Minibinder mutations against a Halobacterium cupin domain protein

A target histidine, lying among hydrophobic side chains, marked the spot where the tail of a 92-residue minibinder rested. The target was a cupin domain-containing protein from Halobacterium, possibly a single domain of it. All structures and outcomes here were computed, and none was tested experimentally.

Target sequence: MTASETASHVVRRASDVEYETVDAADGMRKGVLLDDSDGAPNFAMRRFVLESGASVPEHTNEVEHEQYVLAGEYTVGIEGETYEVSAGDSLLVPAGAVHWYENDGDEEGAFICVVPNGDDSIELVE

Starting binder: GESIEELVDRMVEKALEKAKEGLNKFRYRFDGYVVNAVVRDLPDGSIRVFLRIYDEEDPDSEEFIQALVTVREEDGKLVLEKTISLAKNDNF

Predicted complex (target, then binder):
């Protein structure tokens, strides 16, 4: 491949997205849509699939996750609160917040998840 | 010496001081560690402190100590409820 490493724009076709099973979860697949390898320095955009019956255990992340629900109806737990979400809903999971997902429905769930690419922590000089 | 719980208490104290200065996500060195901290005010008036703690000689380690801390004021005294574990990045 001889693609330019400094390409200024990208259109990624849905059929070209590679999905992988998320090993720490049951029934979750992840596709990276756009990230820093495409020349997007600030955020990664991912699409997640929650198969019917999916169960994603409690976990945390060092960065915030901004999500938009594309399909299905499923349950999200965030910091001890439980929410049913469906297509068109938006979520903010703050950095360090404990969260989990379950899709008890008959249909596949899906959401967009946008995260910062880098650590935006302020470095203290002490 | 000092237990891990006592060490985390002191790290949380520093994180709370920096939060009073208006910082909510920051990284500092503490007693041979690098600490990544996130501090959030919760609606019930408590404070959530999230720490990922690394040996200062290996701050990019895939494994780290993680502390999930809720800070409340009870009878004029801070009470910390902590979950401390050895964790690793799951790449969600």
């Amino acid at each position: 491949m001889t693609a330019s490493e400094t390409a200024s724009h990208v259109v990624r076709r849905a059929s070209d997205v590679e999905y992988e099973t998320v090993d720490a979860a049951d029934g979750m697949r992840k596709g990276v849509l756009l990230d820093d390898s495409d020349g997007a320095p600030n955020f990664a955009m991912r699409r997640f699939v929650l198969e019917s019956g999916a169960s994603v255990p409690e976990h945390t992340n060092e960065v915030e996750h901004e999500q938009y629900v594309l399909a299905g109806e499923y349950t999200v737990g965030i910091e001890g609160e439980t929410y049913e979400v469906s297509a068109g809903d938006s979520l903010l999971v703050p950095a360090g917040a404990v969260h989990w997902y379950e899709n008890d429905g008959d249909e596949e769930g899906a959401f967009i998840c946008v995260v910062p690419n880098g650590d935006d922590s302020i470095e203290l000089v002490e | 010496g000092e237990s891990i719980e006592e060490l985390v208490d002191r790290m949380v104290e520093k994180a709370l001081e920096k939060a009073k200065e208006g910082l909510n996500k920051f990284r500092y060195r503490f007693d041979g560690y690098v600490v990544n901290a996130v501090v959030r005010d919760l609606p019930d008036g408590s404070i959530r402190v999230f720490l990922r703690i690394y040996d200062e000689e290996d701050p990019d380690s895939e494994e780290f100590i993680q502390a999930l801390v809720t800070v409340r004021e009870e009878d004029g005294k801070l009470v910390l409820e902590k979950t401390i574990s050895l964790a690793k990045n799951d790449n969600f």

The binder's tail met the pocket around target His59, its first strand paired with target Ile122 to Leu124, and its sheet faced target Thr60, Glu62 and Glu79. Each candidate was made from, and compared with, the baseline, meaning the best design so far. All mutations were in the binder.

Candidate 1 combined Asn36Ser, at a second-strand hydrogen bond to target Glu62, with Phe92Glu, whose original ring touched target Val22, Met28, Val56 and His59. With these introduced, predicted binding weakened greatly. Ser36 kept the bond, but Glu92 packed only against Val22, suggesting that a charge suited the pocket poorly.

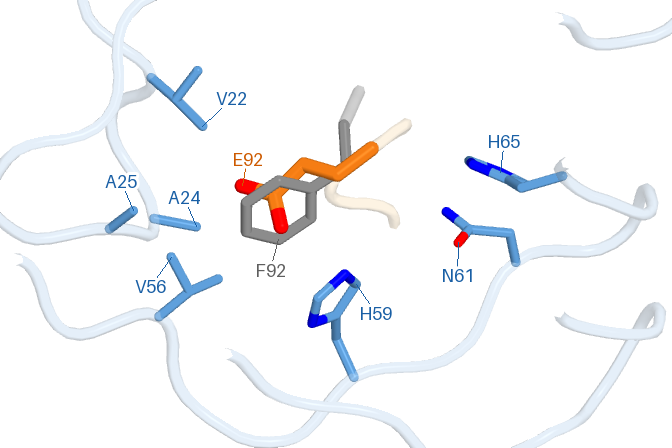
Phe92Glu, old side chain gray and new orange, with target Val22, Val56, His59 and His65 in blue. Throughout, dashed lines are the polar contacts of just the one model drawn; the description keeps to bonds found in a majority of the models.

Candidate 2 carried Phe26Thr and Arg40Asn. First-strand Phe26 had touched target Ile122 and Leu124, and second-strand Arg40 had paired with target Glu79. The pair was predicted to be very detrimental. No reliable pose emerged, perhaps because hydrophobic packing and a salt bridge were removed together.

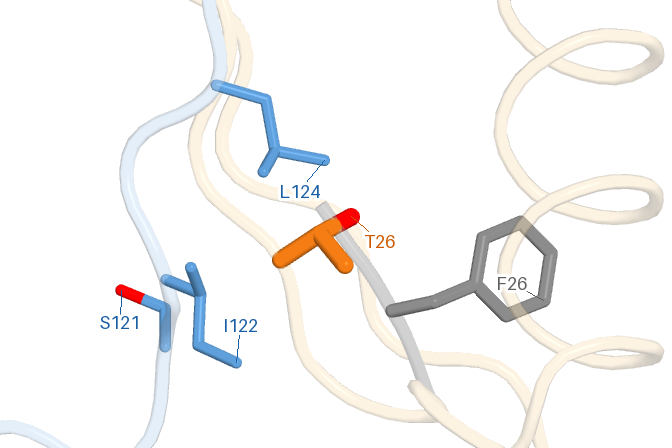
Phe26Thr with target Ser121, Ile122 and Leu124.

Candidate 3 carried Lys25Val and Arg52His. First-strand Lys25 had formed a salt bridge with target Asp120, and third-strand Arg52 a hydrogen bond with target Thr60. The computed verdict was sharply reduced binding. The binder could not be placed confidently, and the shorter side chains may have missed these partners.

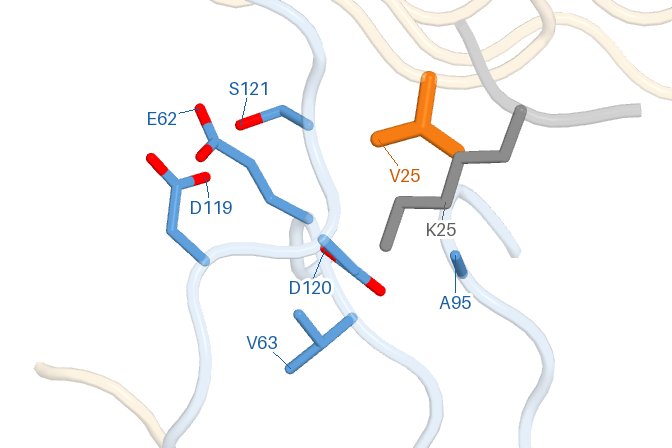
Lys25Val with target Glu62, Asp119 and Asp120.

Candidate 4 altered the tail with Asp90Leu, beside target Ala24, and Phe92Ile, in the pocket. As modelled, this was a gain for binding, and it became the baseline. Leu90 added contact with target His59, while Ile92 reached target Phe48 and kept Val22, Met28 and His59. Better hydrophobic fit at either position could have been responsible.

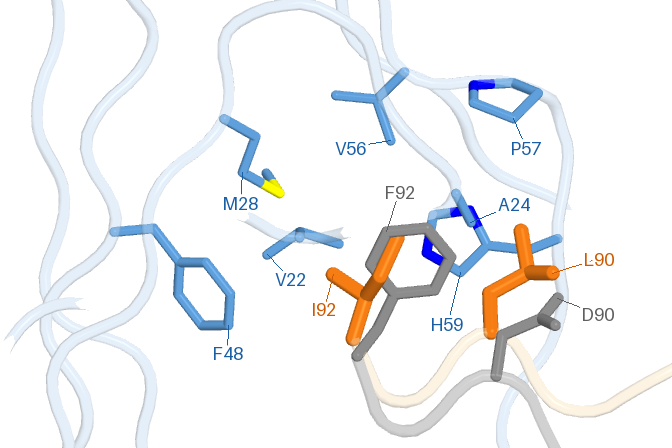
Phe92Ile and Asp90Leu with target Ala24, Met28, Phe48 and His59.

Candidate 5 carried Phe50Ser and Asn91Asp. Third-strand Phe50 had rested against target Thr60 and Gly96, and the Asn91 backbone had bonded to target Lys30. With these introduced, predicted binding improved, and both were carried forward. Ser50 hydrogen-bonded to the Gly96 backbone, Asp91 kept its bond, and the Ile92 backbone gained one to target Asn61. A small polar residue may have suited the Gly96 loop, though neither mutation was tried alone.

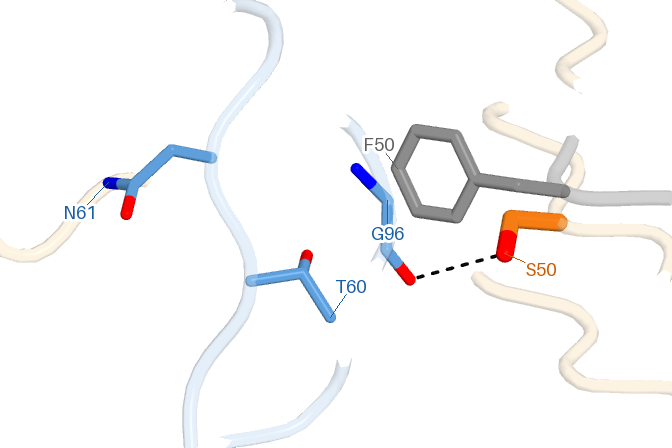
Phe50Ser with target Thr60, Asn61 and Gly96.

Candidate 6 combined Tyr28Gly, on the first strand against target Leu124, with Leu90Glu, against target Ala24 and His59. The pair was predicted to be detrimental. Gly28 hardly reached Leu124, and Glu90 lost His59 while gaining a backbone bond to target Asn61. Lost packing was a plausible cause.

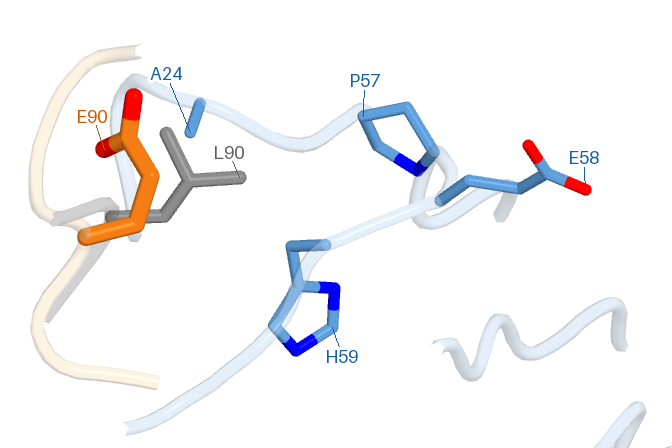
Leu90Glu with target Ala24, Glu58 and His59.

Candidate 7 carried Lys25His and Ile92Val. Lys25 had by now paired with both target Asp119 and Asp120, and Ile92 had occupied the pocket. The computed verdict was much reduced binding. His25 kept hydrogen bonds but no salt bridges, and Val92 shifted from target Val22 and His59 toward Tyr101. Either loss could have mattered.

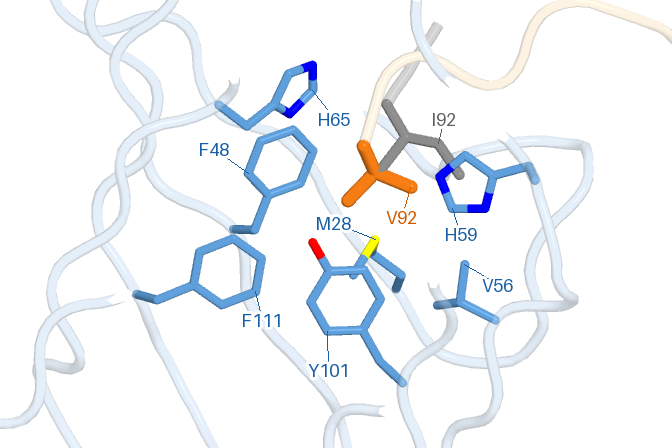
Ile92Val with target Met28, Phe48, His59 and Tyr101.

Candidate 8 combined Arg52Lys, at bonds to target Thr60 and Glu62, with Ile92Lys in the pocket. By prediction, this was a large loss for binding. Lys52 kept most of the arginine's contacts, whereas Lys92 made only a backbone bond to target Lys30. The vacated pocket seemed the likelier cause.

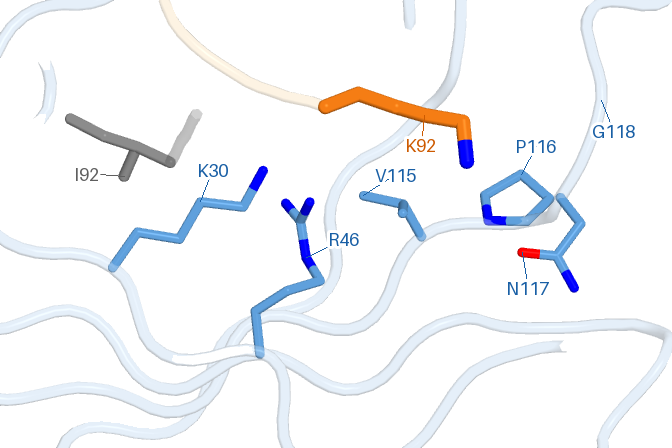
Ile92Lys, with the old binder laid onto the new pose, near target Lys30 and Arg46.

Candidate 9 combined Phe26Thr, against target Ile122 and Leu124, with Gln66Asp, at a fourth-strand hydrogen bond to target Thr60. With these introduced, modelled binding fell steeply. Thr26 only grazed target Val125, and Asp66 scarcely met Thr60. Both were probably too short to replace the old contacts.

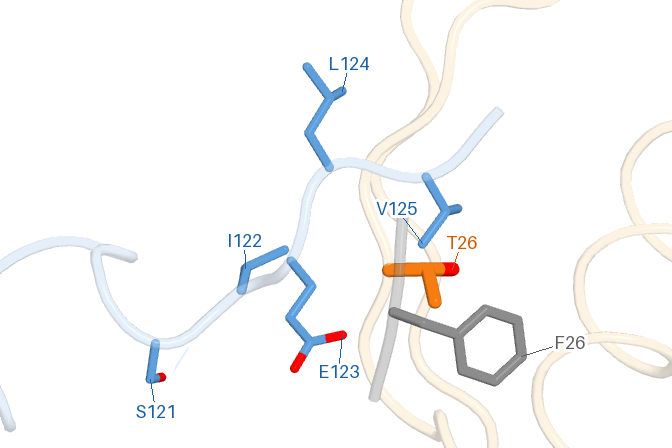
Phe26Thr with target Ile122, Leu124 and Val125.

Candidate 10 combined Lys25Arg, facing target Asp119 and Asp120, with Ile92Phe in the pocket. The pair was predicted to be strongly detrimental. Arg25 kept the salt bridges and Phe92 packed widely, although binder Arg27 lost its bridge to target Glu123 and binder Asp91 its bond to target Lys30. The contacts did not readily explain so large a drop.

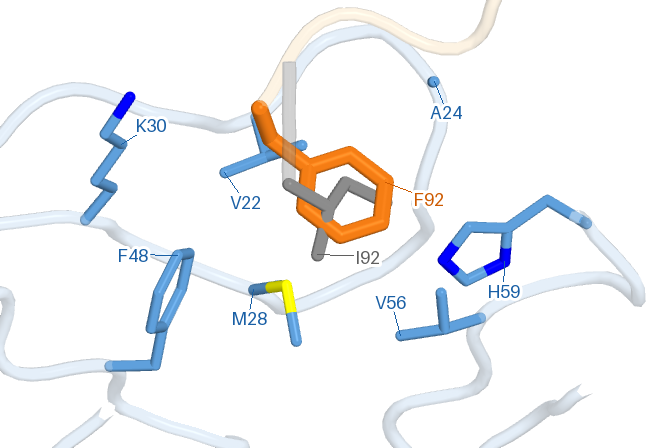
Ile92Phe with target Val22, Met28, Phe48 and His59.

Candidate 11 combined Arg40Asp, at the salt bridge to target Glu79, with Leu90Phe, against target Ala24 and His59. The computed verdict was greatly reduced binding. The pose was uncertain, but an acid facing Glu79 would be expected to repel it.

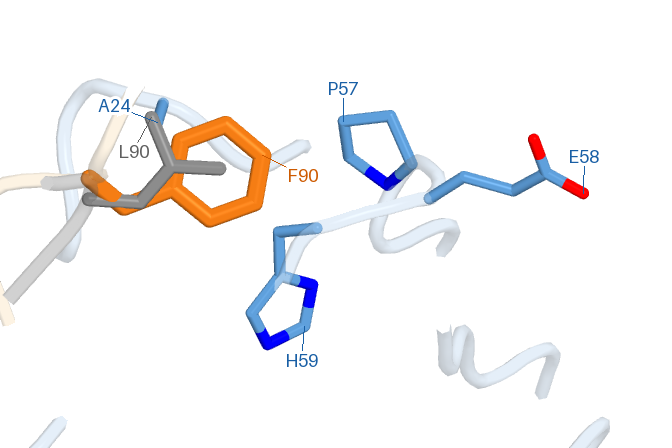
Leu90Phe with target Ala24, Pro57 and His59.

Candidate 12 combined Lys25His, facing target Asp119 and Asp120, with Asp91Glu, at the backbone bond to target Lys30. As modelled, this was a loss for binding. Glu91 kept that bond, while His25 gave up the salt bridges and a bond to the target Glu62 backbone, suggesting that the lysine mattered more.

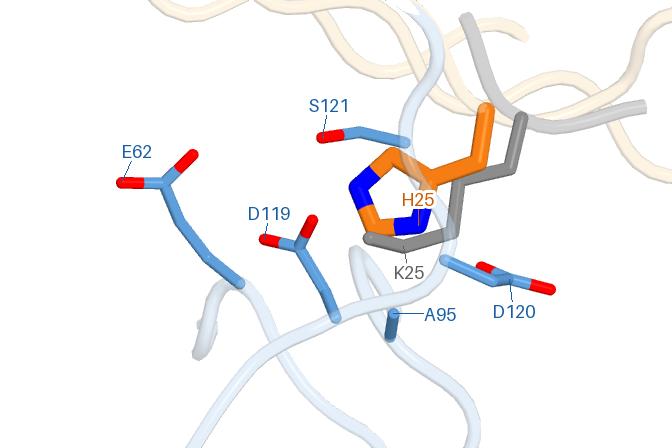
Lys25His with target Glu62, Asp119 and Asp120.

Candidate 13 changed the third strand with Arg48Met and Arg52Thr. Arg48 had paired with target Glu79, and Arg52 had bonded to target Thr60 and Glu62. With these introduced, predicted binding weakened severely. No dependable pose resulted, possibly because positive charge was stripped from opposite an acidic surface.

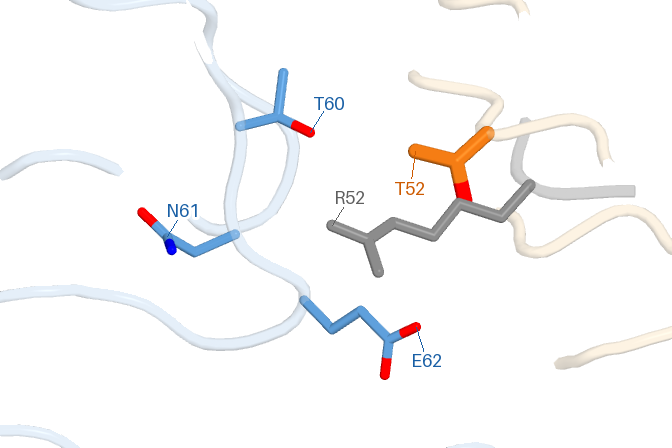
Arg52Thr with target Thr60, Asn61 and Glu62.

Candidate 14 combined Phe26Trp, against target Ile122 and Leu124, with Ile92Trp in the pocket. The pair was predicted to be highly detrimental. The binder's placement was unresolved, and either tryptophan may have been too bulky.

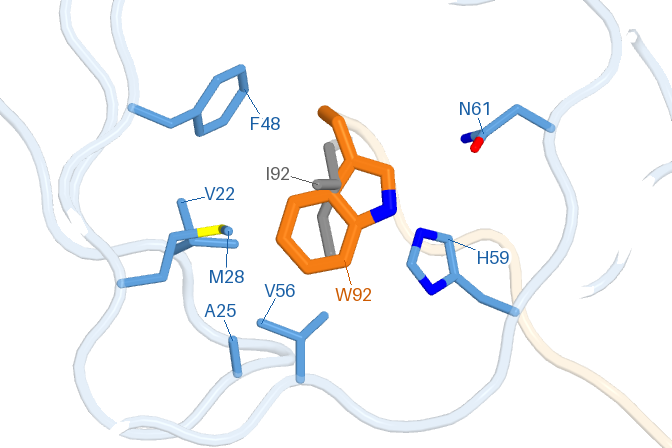
Ile92Trp with target Val22, Met28, Phe48 and His59.

Candidate 15 changed the same contacts with Phe26Tyr and Ile92Phe. The computed verdict was far weaker binding. With no trustworthy pose, there were no contacts to explain it.

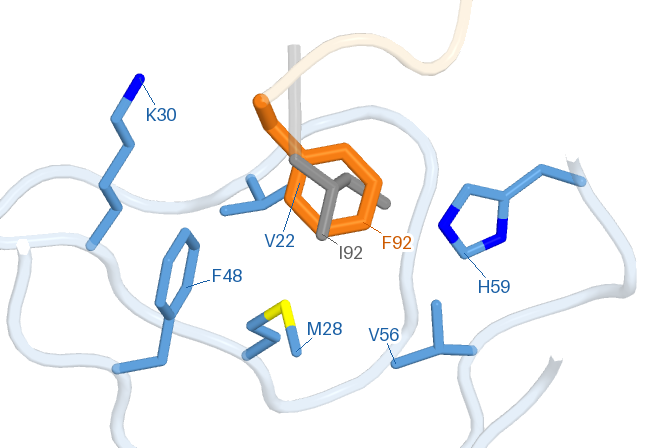
Ile92Phe with target Met28, Phe48, Val56 and His59.

Candidate 16 put Phe26Met and Ile92Tyr at those same hydrophobic sites. By prediction, this was a heavy loss for binding. Met26 kept target Leu124 but lost Ile122. Tyr92 retained the pocket contacts and hydrogen-bonded to target His59 and His99, while binder Asp91 lost target Lys30. The new bonds apparently did not offset the losses.

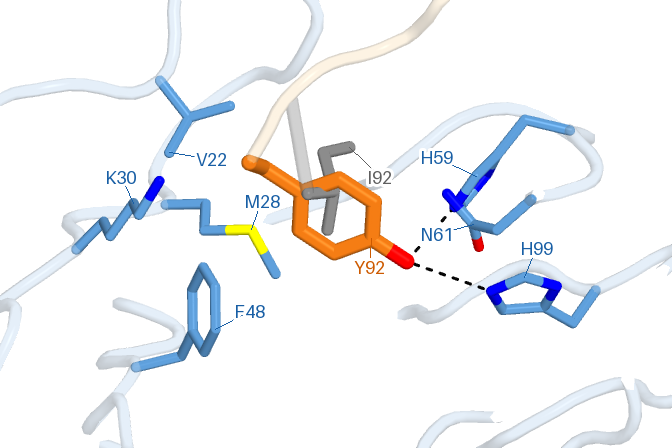
Ile92Tyr with target Met28, Phe48, His59 and His99.

Candidate 17 combined Lys14Glu, at the first helix's salt bridge to target Glu126, with Arg40Leu, at the bridge to target Glu79. With these introduced, predicted binding dropped sharply. Glu14 made no lasting contact, and Leu40 touched only target Pro94 and Ala97. Lost charge pairing was the likely reason.

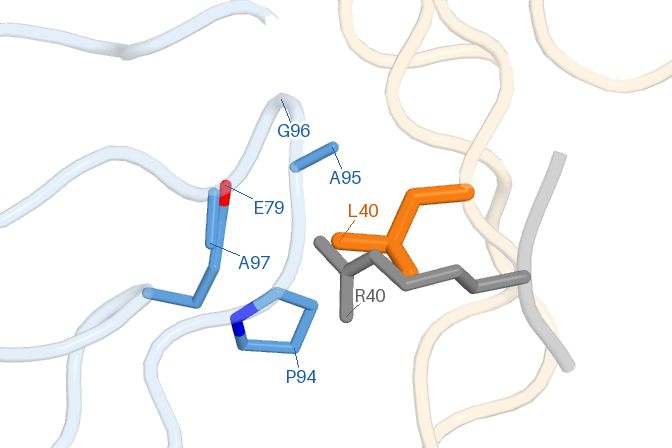
Arg40Leu with target Glu79, Pro94 and Ala97.

Candidate 18 combined Phe26Asp, against target Ile122 and Leu124, with Leu42Asn, at a second-strand position without persistent target contact. The pair was predicted to be very detrimental. Neither new residue engaged the target, and binder Lys25 lost its salt bridges. An acid on this hydrophobic patch probably unsettled the neighbouring contacts.

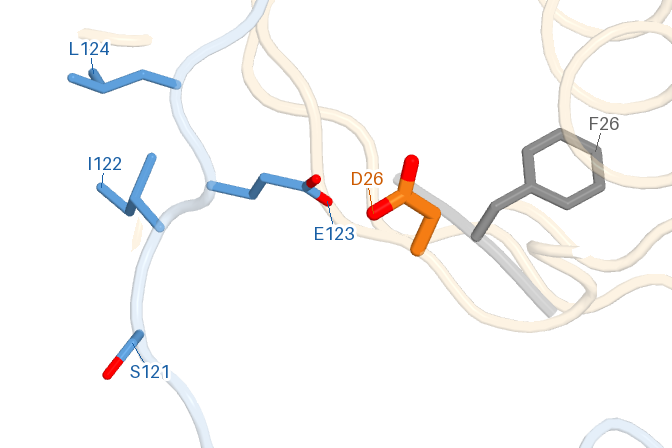
Phe26Asp with target Ile122, Glu123 and Leu124.

The best design was candidate 5, carrying Phe50Ser, Asp90Leu, Asn91Asp and Phe92Ile. It was predicted to bind far better than the start, with a confidently modelled interface.

Final binder: GESIEELVDRMVEKALEKAKEGLNKFRYRFDGYVVNAVVRDLPDGSIRVSLRIYDEEDPDSEEFIQALVTVREEDGKLVLEKTISLAKNLDI

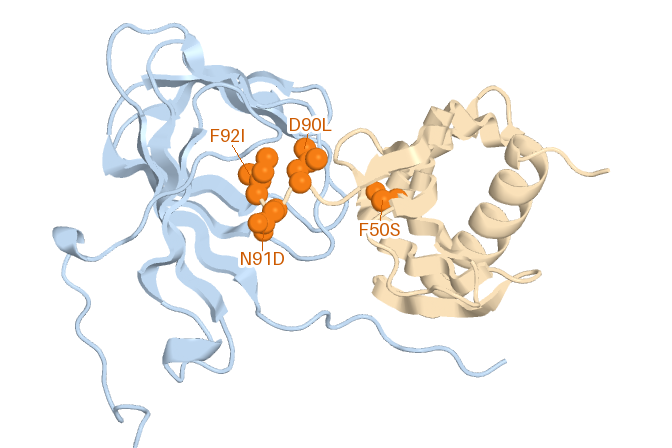
The final complex, target pale blue and binder pale orange, with side chains that differ from the start as orange spheres.

The predictions favored hydrophobic anchors combined with positive charge, although mutations came in pairs, so individual roles remained inferences. In the binder's tail, they favored isoleucine at 92 for the pocket of target Val22, Met28, Phe48 and His59, with leucine at 90 beside it and the backbone of 91 bonded to target Lys30. On the paired strand, they favored binder Phe26 over target Ile122 and Leu124, supported by Tyr28. A small hydrogen-bonding residue at binder position 50 appeared to suit target Gly96.

For the target's acids, the predictions favored long basic side chains: binder Lys25 for Asp119 and Asp120, Arg27 for Asp119 and Glu123, Arg40 and Arg48 for Glu79, Arg52 for Glu62, and Lys14 for Glu126. They disfavored candidates that removed or reversed such charges, replaced Phe26, put a charge at 92, or exchanged Ile92 for valine or an aromatic residue.